# Designing a nanobody against Mu-like prophage protein gp37

A glutamate stands out on one helix of the bacterial Mu-like prophage protein gp37, a negative charge among several small alanines. That helix, with the loops and strand beside it, forms the site considered here.

Target sequence: MTPYADNILACYPALIERLAAVPGVKRVLEAPDLEALAADRRIRPDDGAVYLVFDGFTPAETAGNAANLALKLSFSVILAKRQYAPNKMQYGQDGAGETLTALIRAMQGFVPKNADGQSLAAAPFSARAALPITYDEGYAFFPLRFETSVVITMKRR

Starting nanobody (VHH) sequence: QVQLVESGGGLVQAGGSLRLSCAASGFTGTIPAMGWYRQAPGKEREFVAAIFRSGSSSYYADSVKGRFTISRDNAKNTVYLQMNSLKPEDTAVYYCAVSDYYGNVYGQDYDYWGQGTQVTVSS

A model of the two together, with the target as the first chain:
């Protein structure tokens, strides 16, 4: 039985650890969504913090038969970069482009596995269209998006 | 209060083995990242190995890959470094490091550091 048969988020710890190993990433944190992250005045992100959001799931276009259900899982990977001055938040911030590139390289084609070498998802992660950059209180947030899939086998009852 | 207690250092002949241990106390729950660094006299402190909470994500410096194995016991918040096929160039003070967040394992950004244990490889 695959690890995701009873846990559609079986890949989640491996995803955190993958992101934490990316050059330029200061730390990996969780957030409910980008808007909540930007609105939480108690949070002072580090330059290079990455916020991970599970965006939910949808049935795949070729969803399975009554015995199997395929789900596409969506994740936002949001890089926070310090904005040092007005008009310097553009794409010329030190290291932002390099870190975004490293994040994309780490995630495109990533096959999460457990210690036993079993796949934690039914497909490699793949990039999706990013969301618009959000600016708040001296930081820019770059919301990258990625998807994978899992297959749930239905019990007969 | 956070404390890191290192053990297992010493003098060993080239080709020999040592096992370092580092017990971390003062944490609530399982520590996200644990690692080992080393510093030889006159050199900068360098990365040796790191391991994340799951135990399946471990990282090594090229100079030790294949010879050293990092592992951890999450129940004891203890990290180990099994060092095999030791060479004179492995002589250094070995430092345990831990972090209570997931972050860049190759850098020097760990939150807490041990006092270090001497490893000397003779011959």
């Amino acid at each position: 039985m695959t690890p995701y048969a009873d846990n559609i988020l079986a890949c989640y710890p491996a995803l955190i650890e993958r992101l934490a190993a990316v050059p330029g990433v200061k730390r990996v944190l969780e957030a409910p969504d980008l808007e909540a992250l930007a609105a939480d005045r108690r949070i002072r992100p580090d330059d290079g913090a990455v916020y991970l959001v599970f965006d939910g799931f949808t049935p795949a276009e070729t969803a399975g038969n009554a015995a199997n259900l395929a789900l596409k899982l969506s994740f936002s990977v949001i890089l926070a970069k310090r904005q040092y001055a007005p008009n310097k938040m553009q794409y010329g911030q030190d290291g932002a482009g390099e870190t975004l590139t490293a994040l994309i390289r780490a995630m495109q084609g990533f096959v999460p596995k457990n210690a036993d070498g079993q796949s934690l998802a039914a497909a490699p992660f793949s990039a999706r269209a990013a969301l618009p950059i959000t600016y708040d209180e001296g930081y820019a947030f770059f919301p990258l998006r990625f998807e994978t899939s899992v297959v749930i086998t239905m019990k007969r009852r | 209060q956070v404390q890191l207690v290192e053990s297992g250092g010493g003098l060993v002949q080239a080709g020999g083995s040592l096992r370092l241990s580092c017990a971390a106390s003062g944490f609530t729950g399982t520590i996200p990242a644990m690692g080992w660094y080393r510093q030889a006299p006159g050199k900068e402190r360098e990365f040796v190995a790191a391991i994340f909470r799951s135990g399946s994500s471990s990282y090594y410096a090229d100079s030790v890959k294949g010879r050293f194995t990092i592992s951890r016991d999450n129940a004891k918040n203890t990290v180990y470094l099994q060092m095999n096929s030791l060479k004179p160039e492995d002589t250094a003070v070995y430092y345990c490091a831990v972090s209570d967040y997931y972050g860049n394992v190759y850098g020097q950004d760990y939150d807490y550091w041990g006092q270090g244990t001497q490893v000397t490889v003779s011959s």

All structures and effects on binding here are computational predictions, not measurements. Residues are numbered sequentially along each chain, not by an antibody scheme. Each round mutates the running best within its recognition loops, CDR1, CDR2 and CDR3, and only an improvement is carried forward.

## Round 1: S54K

S54K, in the binder's CDR2, is predicted to be damaging. It replaces a small hydroxyl side chain with a long, positively charged one. Neither the starting design nor this variant can be placed reliably on the target, so contacts cannot explain the result. The start remains the running best.

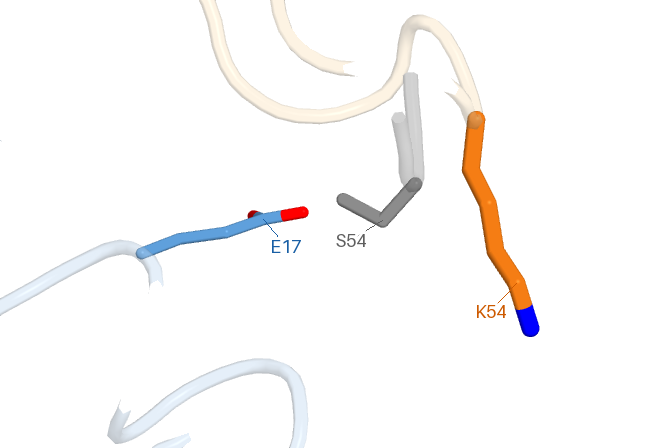
S54K, with the old side chain in gray, the new one in orange and target Glu17 in blue. In every panel, a dashed line is a polar contact in that particular model; the text goes by what most predictions agree on, which may be fewer bonds.

## Round 2: F52L/Y102D

The calculation disfavors F52L/Y102D. The binder loses aromatic rings in both CDR2 and CDR3, as Phe52 becomes a smaller aliphatic residue and Tyr102 a short acid. Less surface for packing is a possible cause, but the binding mode remains uncertain, and both mutations are dropped.

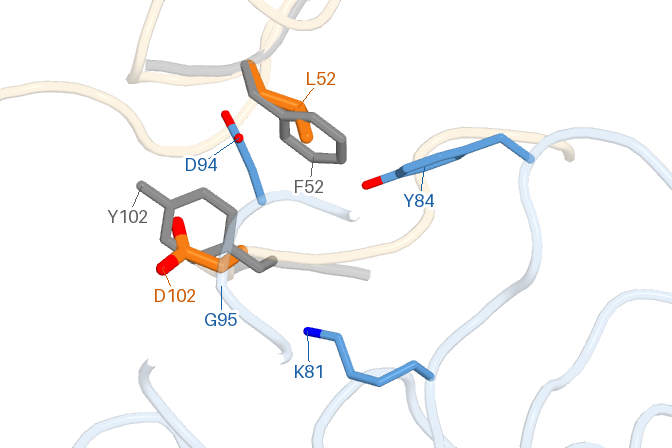
F52L/Y102D, with the old binder laid onto the new pose beside target Lys81, Tyr84, Asp94 and Gly95.

## Round 3: S57D/Y102D

S57D/Y102D is also predicted to be damaging. It adds negative charge to CDR2 and CDR3. Y102D is shared with the previous round, which makes it a suspect, but it is never tried alone and there is no dependable pose to inspect. The start is retained.

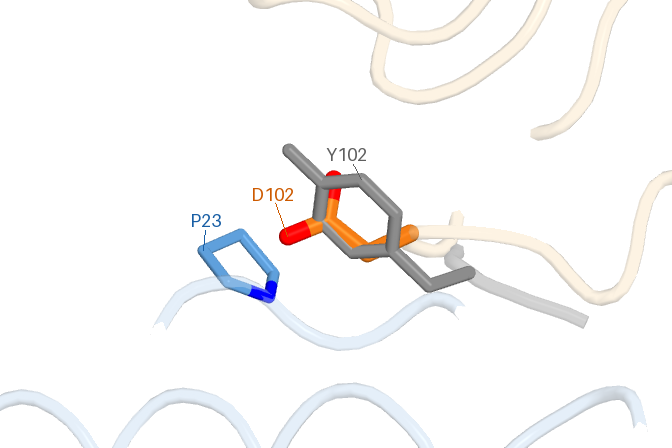
Y102D, with the old binder superposed on the new pose and target Pro23 drawn.

## Round 4: Y102F/G103Q

Y102F/G103Q is predicted to be tolerated, leaving the design about level with the start. In CDR3, position 102 keeps its ring but loses its hydroxyl, while the neighboring glycine gains a polar side chain. The binder's placement is still unresolved, so this says little about either position, and the pair is not kept.

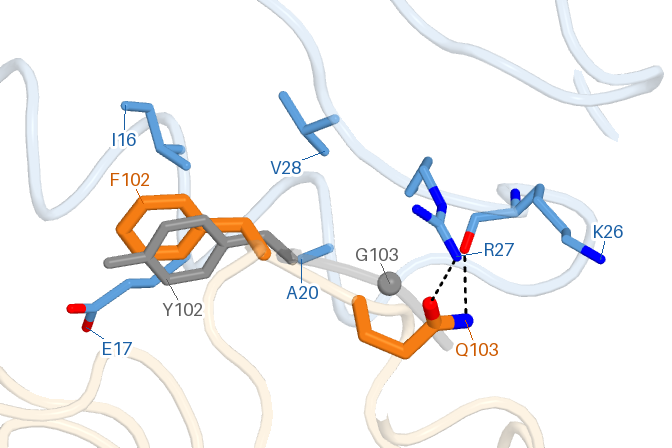
Y102F/G103Q with target Ile16, Glu17, Ala20, Lys26, Arg27 and Val28.

## Round 5: Y106P

Y106P is disfavored by the calculation and is discarded. Proline removes an aromatic ring and a backbone hydrogen-bond donor from CDR3, and restricts the shapes the loop can take. Any of these could matter, but the modelled complexes are too uncertain to tell.

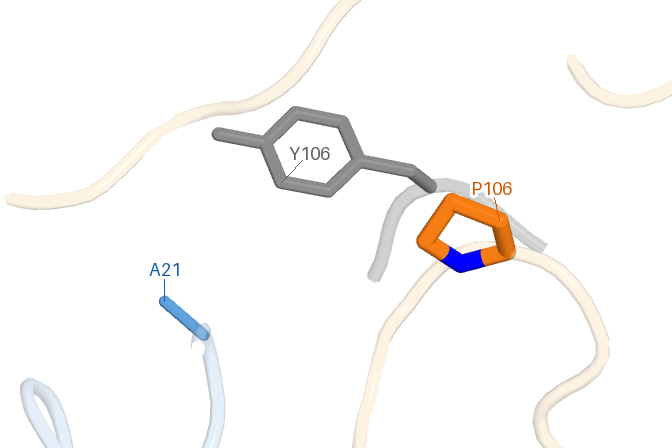
Y106P with target Ala21.

## Round 6: P32K/G55A

P32K/G55A is predicted to be advantageous and becomes the running best. The binder now has a well-defined pose, although neither its Lys32 in CDR1 nor its Ala55 in CDR2 touches the target consistently. The benefit may come through loop shape, since removing proline frees a backbone and replacing glycine restrains one. Their contributions cannot be separated.

In this pose, CDR2 lies against the target helix around Glu17, Ala20 and Ala21. CDR3 meets the same helix and extends to target Lys26 and Val28.

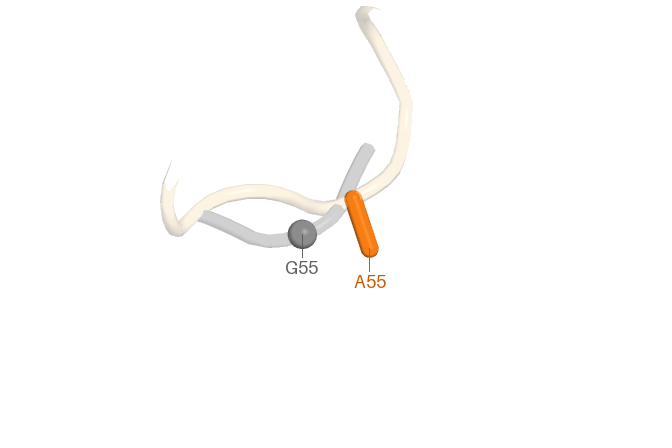
G55A, with no target residue near enough to be drawn.

## Round 7: S54R/G103D

The calculation is roughly indifferent to S54R/G103D, so the running best stands. Binder Ser54 hydrogen-bonds to target Glu17 through both backbone and side chain, whereas arginine only grazes target Pro13 and Glu17. Meanwhile, binder Ser57 gains a hydrogen bond to that glutamate. In CDR3, where Gly103 makes only faint contact, aspartate rests against target Arg27 and forms a salt bridge with it. Gains and losses plausibly cancel: a new salt bridge need not mean a better design.

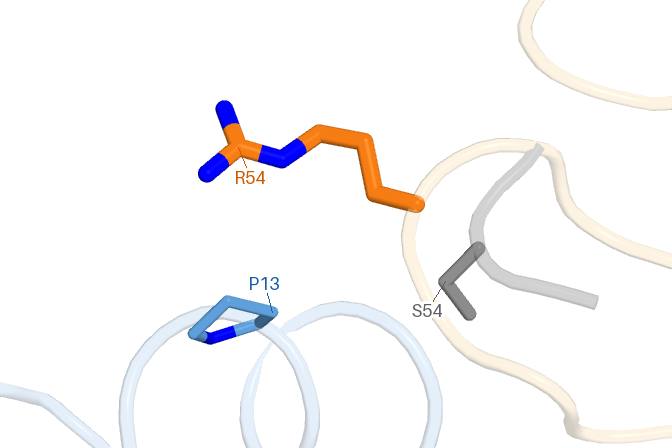
S54R, with the old binder overlaid on the new pose and target Pro13 drawn.

## Round 8: F52N/S56T

F52N/S56T is predicted to be severely damaging and is rejected. In the running best, binder Phe52 lies against target Glu17 and Ala20, while binder Ser56 only brushes the target loop from Lys113 to Ala115. The variant has no reliable pose. A small polar amide is a poor substitute for a ring covering a helix surface, making F52N the likelier cause, although threonine's added branch may also matter.

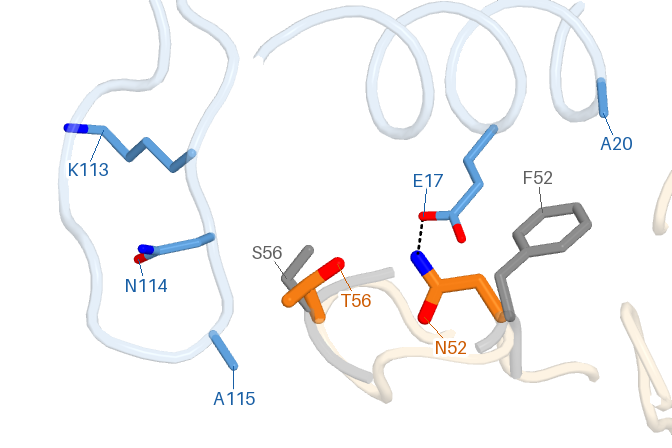
F52N/S56T with target Glu17, Ala20, Lys113, Asn114 and Ala115.

## Round 9: F52Y/Y59D

The calculation strongly disfavors F52Y/Y59D, and the running best is unchanged. The defined pose is lost again. Binder position 52 gains a hydroxyl that may not fit beside target Glu17 and Ala20. Binder Tyr59, which covers target Ala21, becomes a carboxylate ill suited to that nonpolar surface. Either CDR2 mutation could be responsible.

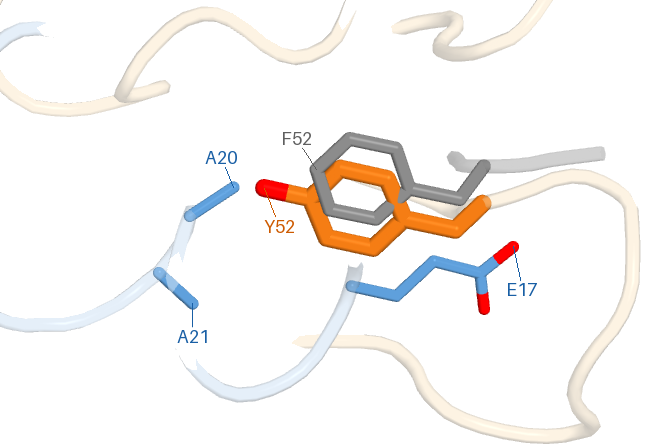
F52Y with target Glu17, Ala20 and Ala21.

## Round 10: V105M

V105M is predicted to be damaging and is not kept. In CDR3, Val105 sits against target Ala21 and makes a main-chain hydrogen bond with target Ala20. Methionine keeps the packing but loses that bond, and neighboring binder Asn104 loses its hydrogen bonds to the backbone of target Ala20 and Val22.

CDR2 contacts change too: binder Ala55 settles against target Ala14, and binder Ser57 gains hydrogen bonds to target Glu17 as binder Ser54 loses its side-chain bond there. The longer methionine may push CDR3 out of register with the target backbone, at a cost these gains do not repay.

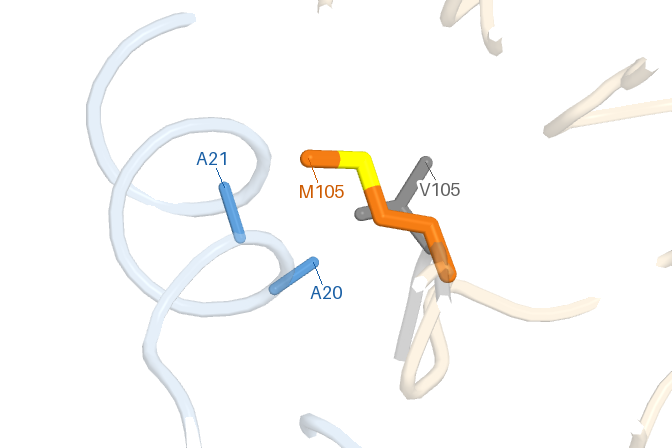
V105M with target Ala20 and Ala21.

## Round 11: Y102D/D109W

Y102D/D109W is heavily disfavored by the calculation. Before mutation, binder Tyr102 leans on target Ile16 and pairs its backbone with target Val28, while binder Asp109 forms a salt bridge with target Lys26. The variant offers an acid to the hydrophobic residue and an uncharged ring to the lysine. Either CDR3 mismatch could explain why it no longer docks reliably, and both mutations are dropped.

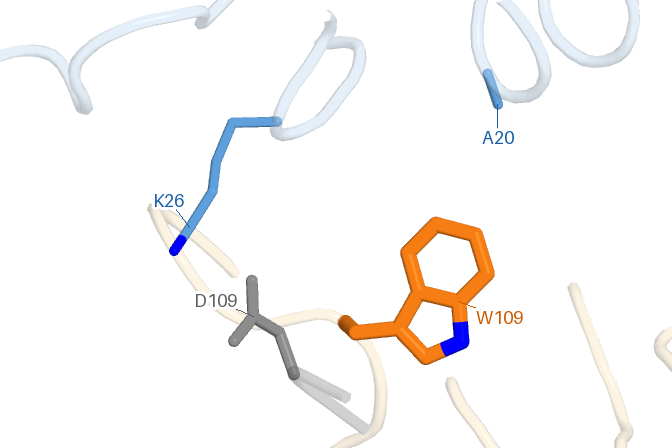
D109W, with the variant laid onto the earlier design's pose beside target Ala20 and Lys26.

## Round 12: Y102T/D109E

Y102T/D109E is likewise predicted to be very damaging, and is set aside. Glutamate preserves the charge that faces target Lys26, yet the pose still becomes uncertain. This points toward loss of the binder's ring against target Ile16, although the longer acid might also misplace the salt bridge.

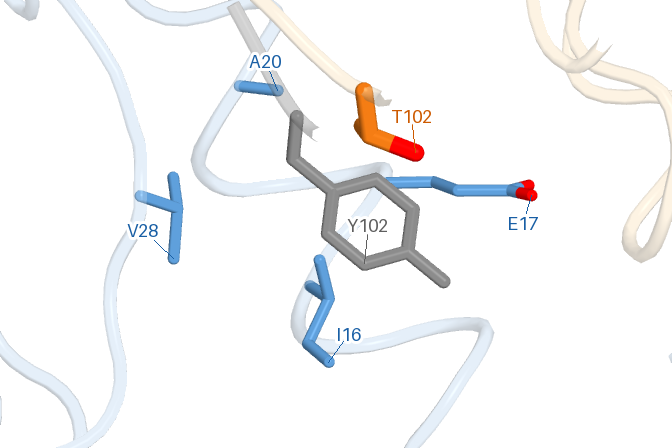
Y102T with target Ile16, Glu17, Ala20 and Val28.

## Round 13: Y59Q/Y102W

The calculation disfavors Y59Q/Y102W by a wide margin, so the running best stays. Glutamine removes the binder ring covering target Ala21, and tryptophan may be too large for the space beside target Ile16. No trustworthy pose remains to distinguish these explanations. Keeping binder position 102 aromatic is not enough in this combination.

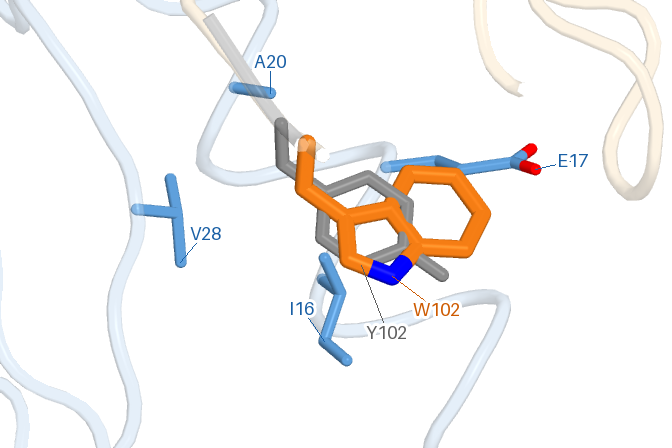
Y102W with target Ile16, Glu17, Ala20 and Val28.

## Round 14: S56G

S56G is favored by the calculation and joins P32K/G55A in the running best. Binder Ser56 only skims the target loop from Lys113 to Ala115, whereas glycine hydrogen-bonds through its backbone to target Glu17. The backbone of binder Ser57 now does the same. Binder Ala55 nestles against target Ala14 and forms a main-chain hydrogen bond with target Ala115. In exchange, the side-chain bonds from binder Ser54 to target Glu17 and from binder Asn104 to target Ala20 disappear.

Glycine can adopt backbone angles that are strained for other residues, which probably lets CDR2 curl its amide groups around the carboxylate. Several of these shifts also accompany V105M, so the Gly56 bond and the link to target Ala115 are the more telling gains.

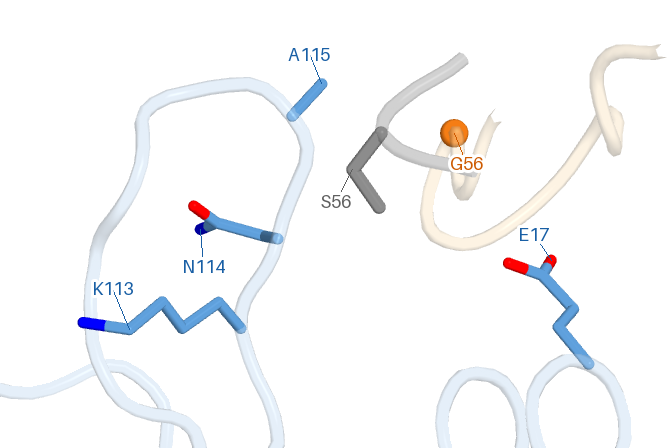
S56G with target Glu17, Lys113, Asn114 and Ala115.

## Round 15: N104Y

N104Y is predicted to be damaging, and asparagine stays. In CDR3, the Asn104 side chain hydrogen-bonds to the backbone of target Val22 and Val25 and rests against the latter. Tyrosine keeps the main-chain bond with target Lys26 but trades the other contacts for packing against target Ala21, Val22 and Pro23. This target loop appears better served by a compact amide that satisfies its backbone than by a broad ring.

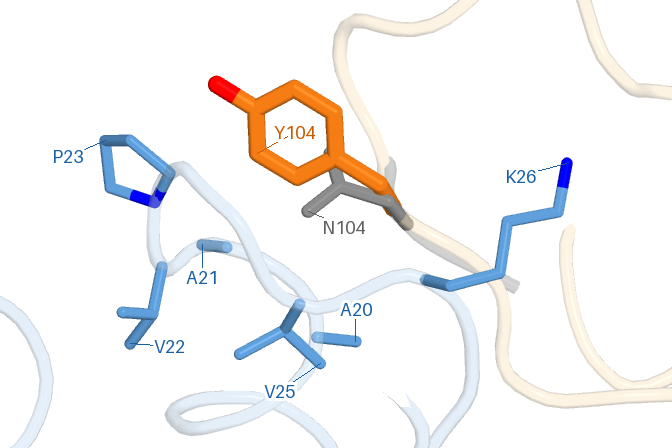
N104Y with target Ala20, Ala21, Val22, Pro23, Val25 and Lys26.

## Round 16: A33L/G103I

A33L/G103I is predicted to be highly advantageous and is carried forward. The contacts do not explain so large a gain. In CDR1, Leu33 has no consistent target contact, like the alanine before it. In CDR3, Ile103 only grazes target Ala20, Lys26 and Arg27, as glycine does, and binder Asn104 even loses its packing against target Val25. The larger hydrophobic side chains may brace the binder's own loops, but neither mutation can be credited alone.

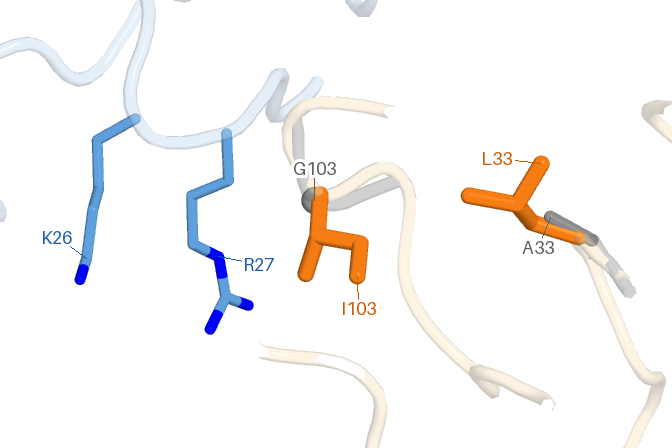
A33L/G103I with target Lys26 and Arg27.

## The design with P32K/A33L/G55A/S56G/G103I

The best design overall carries P32K/A33L/G55A/S56G/G103I. It is strongly favored over the start, and its interface is predicted with confidence.

Final sequence: QVQLVESGGGLVQAGGSLRLSCAASGFTGTIKLMGWYRQAPGKEREFVAAIFRSAGSSYYADSVKGRFTISRDNAKNTVYLQMNSLKPEDTAVYYCAVSDYYINVYGQDYDYWGQGTQVTVSS

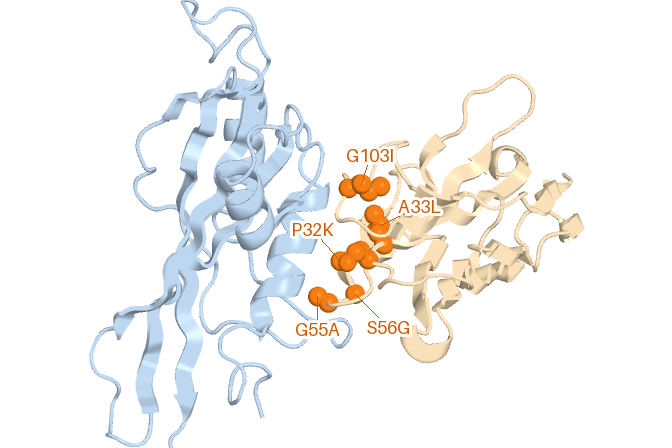
The final complex, with the target pale blue, the binder pale orange and side chains that differ from the start as orange spheres.

## What this target wants from a binder

The predictions favor a CDR2 that cradles target Glu17 with backbone hydrogen bonds. Small residues at binder positions 54 to 57 do this, with glycine preferred to serine at 56.

They also favor aromatic rings over the helix and strand. Binder Phe52 covers target Glu17 and Ala20, binder Tyr59 and Tyr106 meet target Ala21, binder Tyr102 meets target Ile16 and Val28, and binder Tyr101 lies against target Arg27.

Elsewhere in CDR3, the calculation prefers a short amide at 104 and a compact valine at 105, both hydrogen-bonded to the target backbone, and the best design retains Asp109 opposite target Lys26. Binder Lys32 with Ala55, and Leu33 with Ile103, are favored as pairs, possibly for loop shape.

The predictions argue against bulkier residues at binder positions 104 and 105. They also discourage replacing binder Phe52, Tyr59, Tyr102 or Asp109, especially exchanging a ring for a small polar or acidic group, although that evidence comes entirely from paired mutations.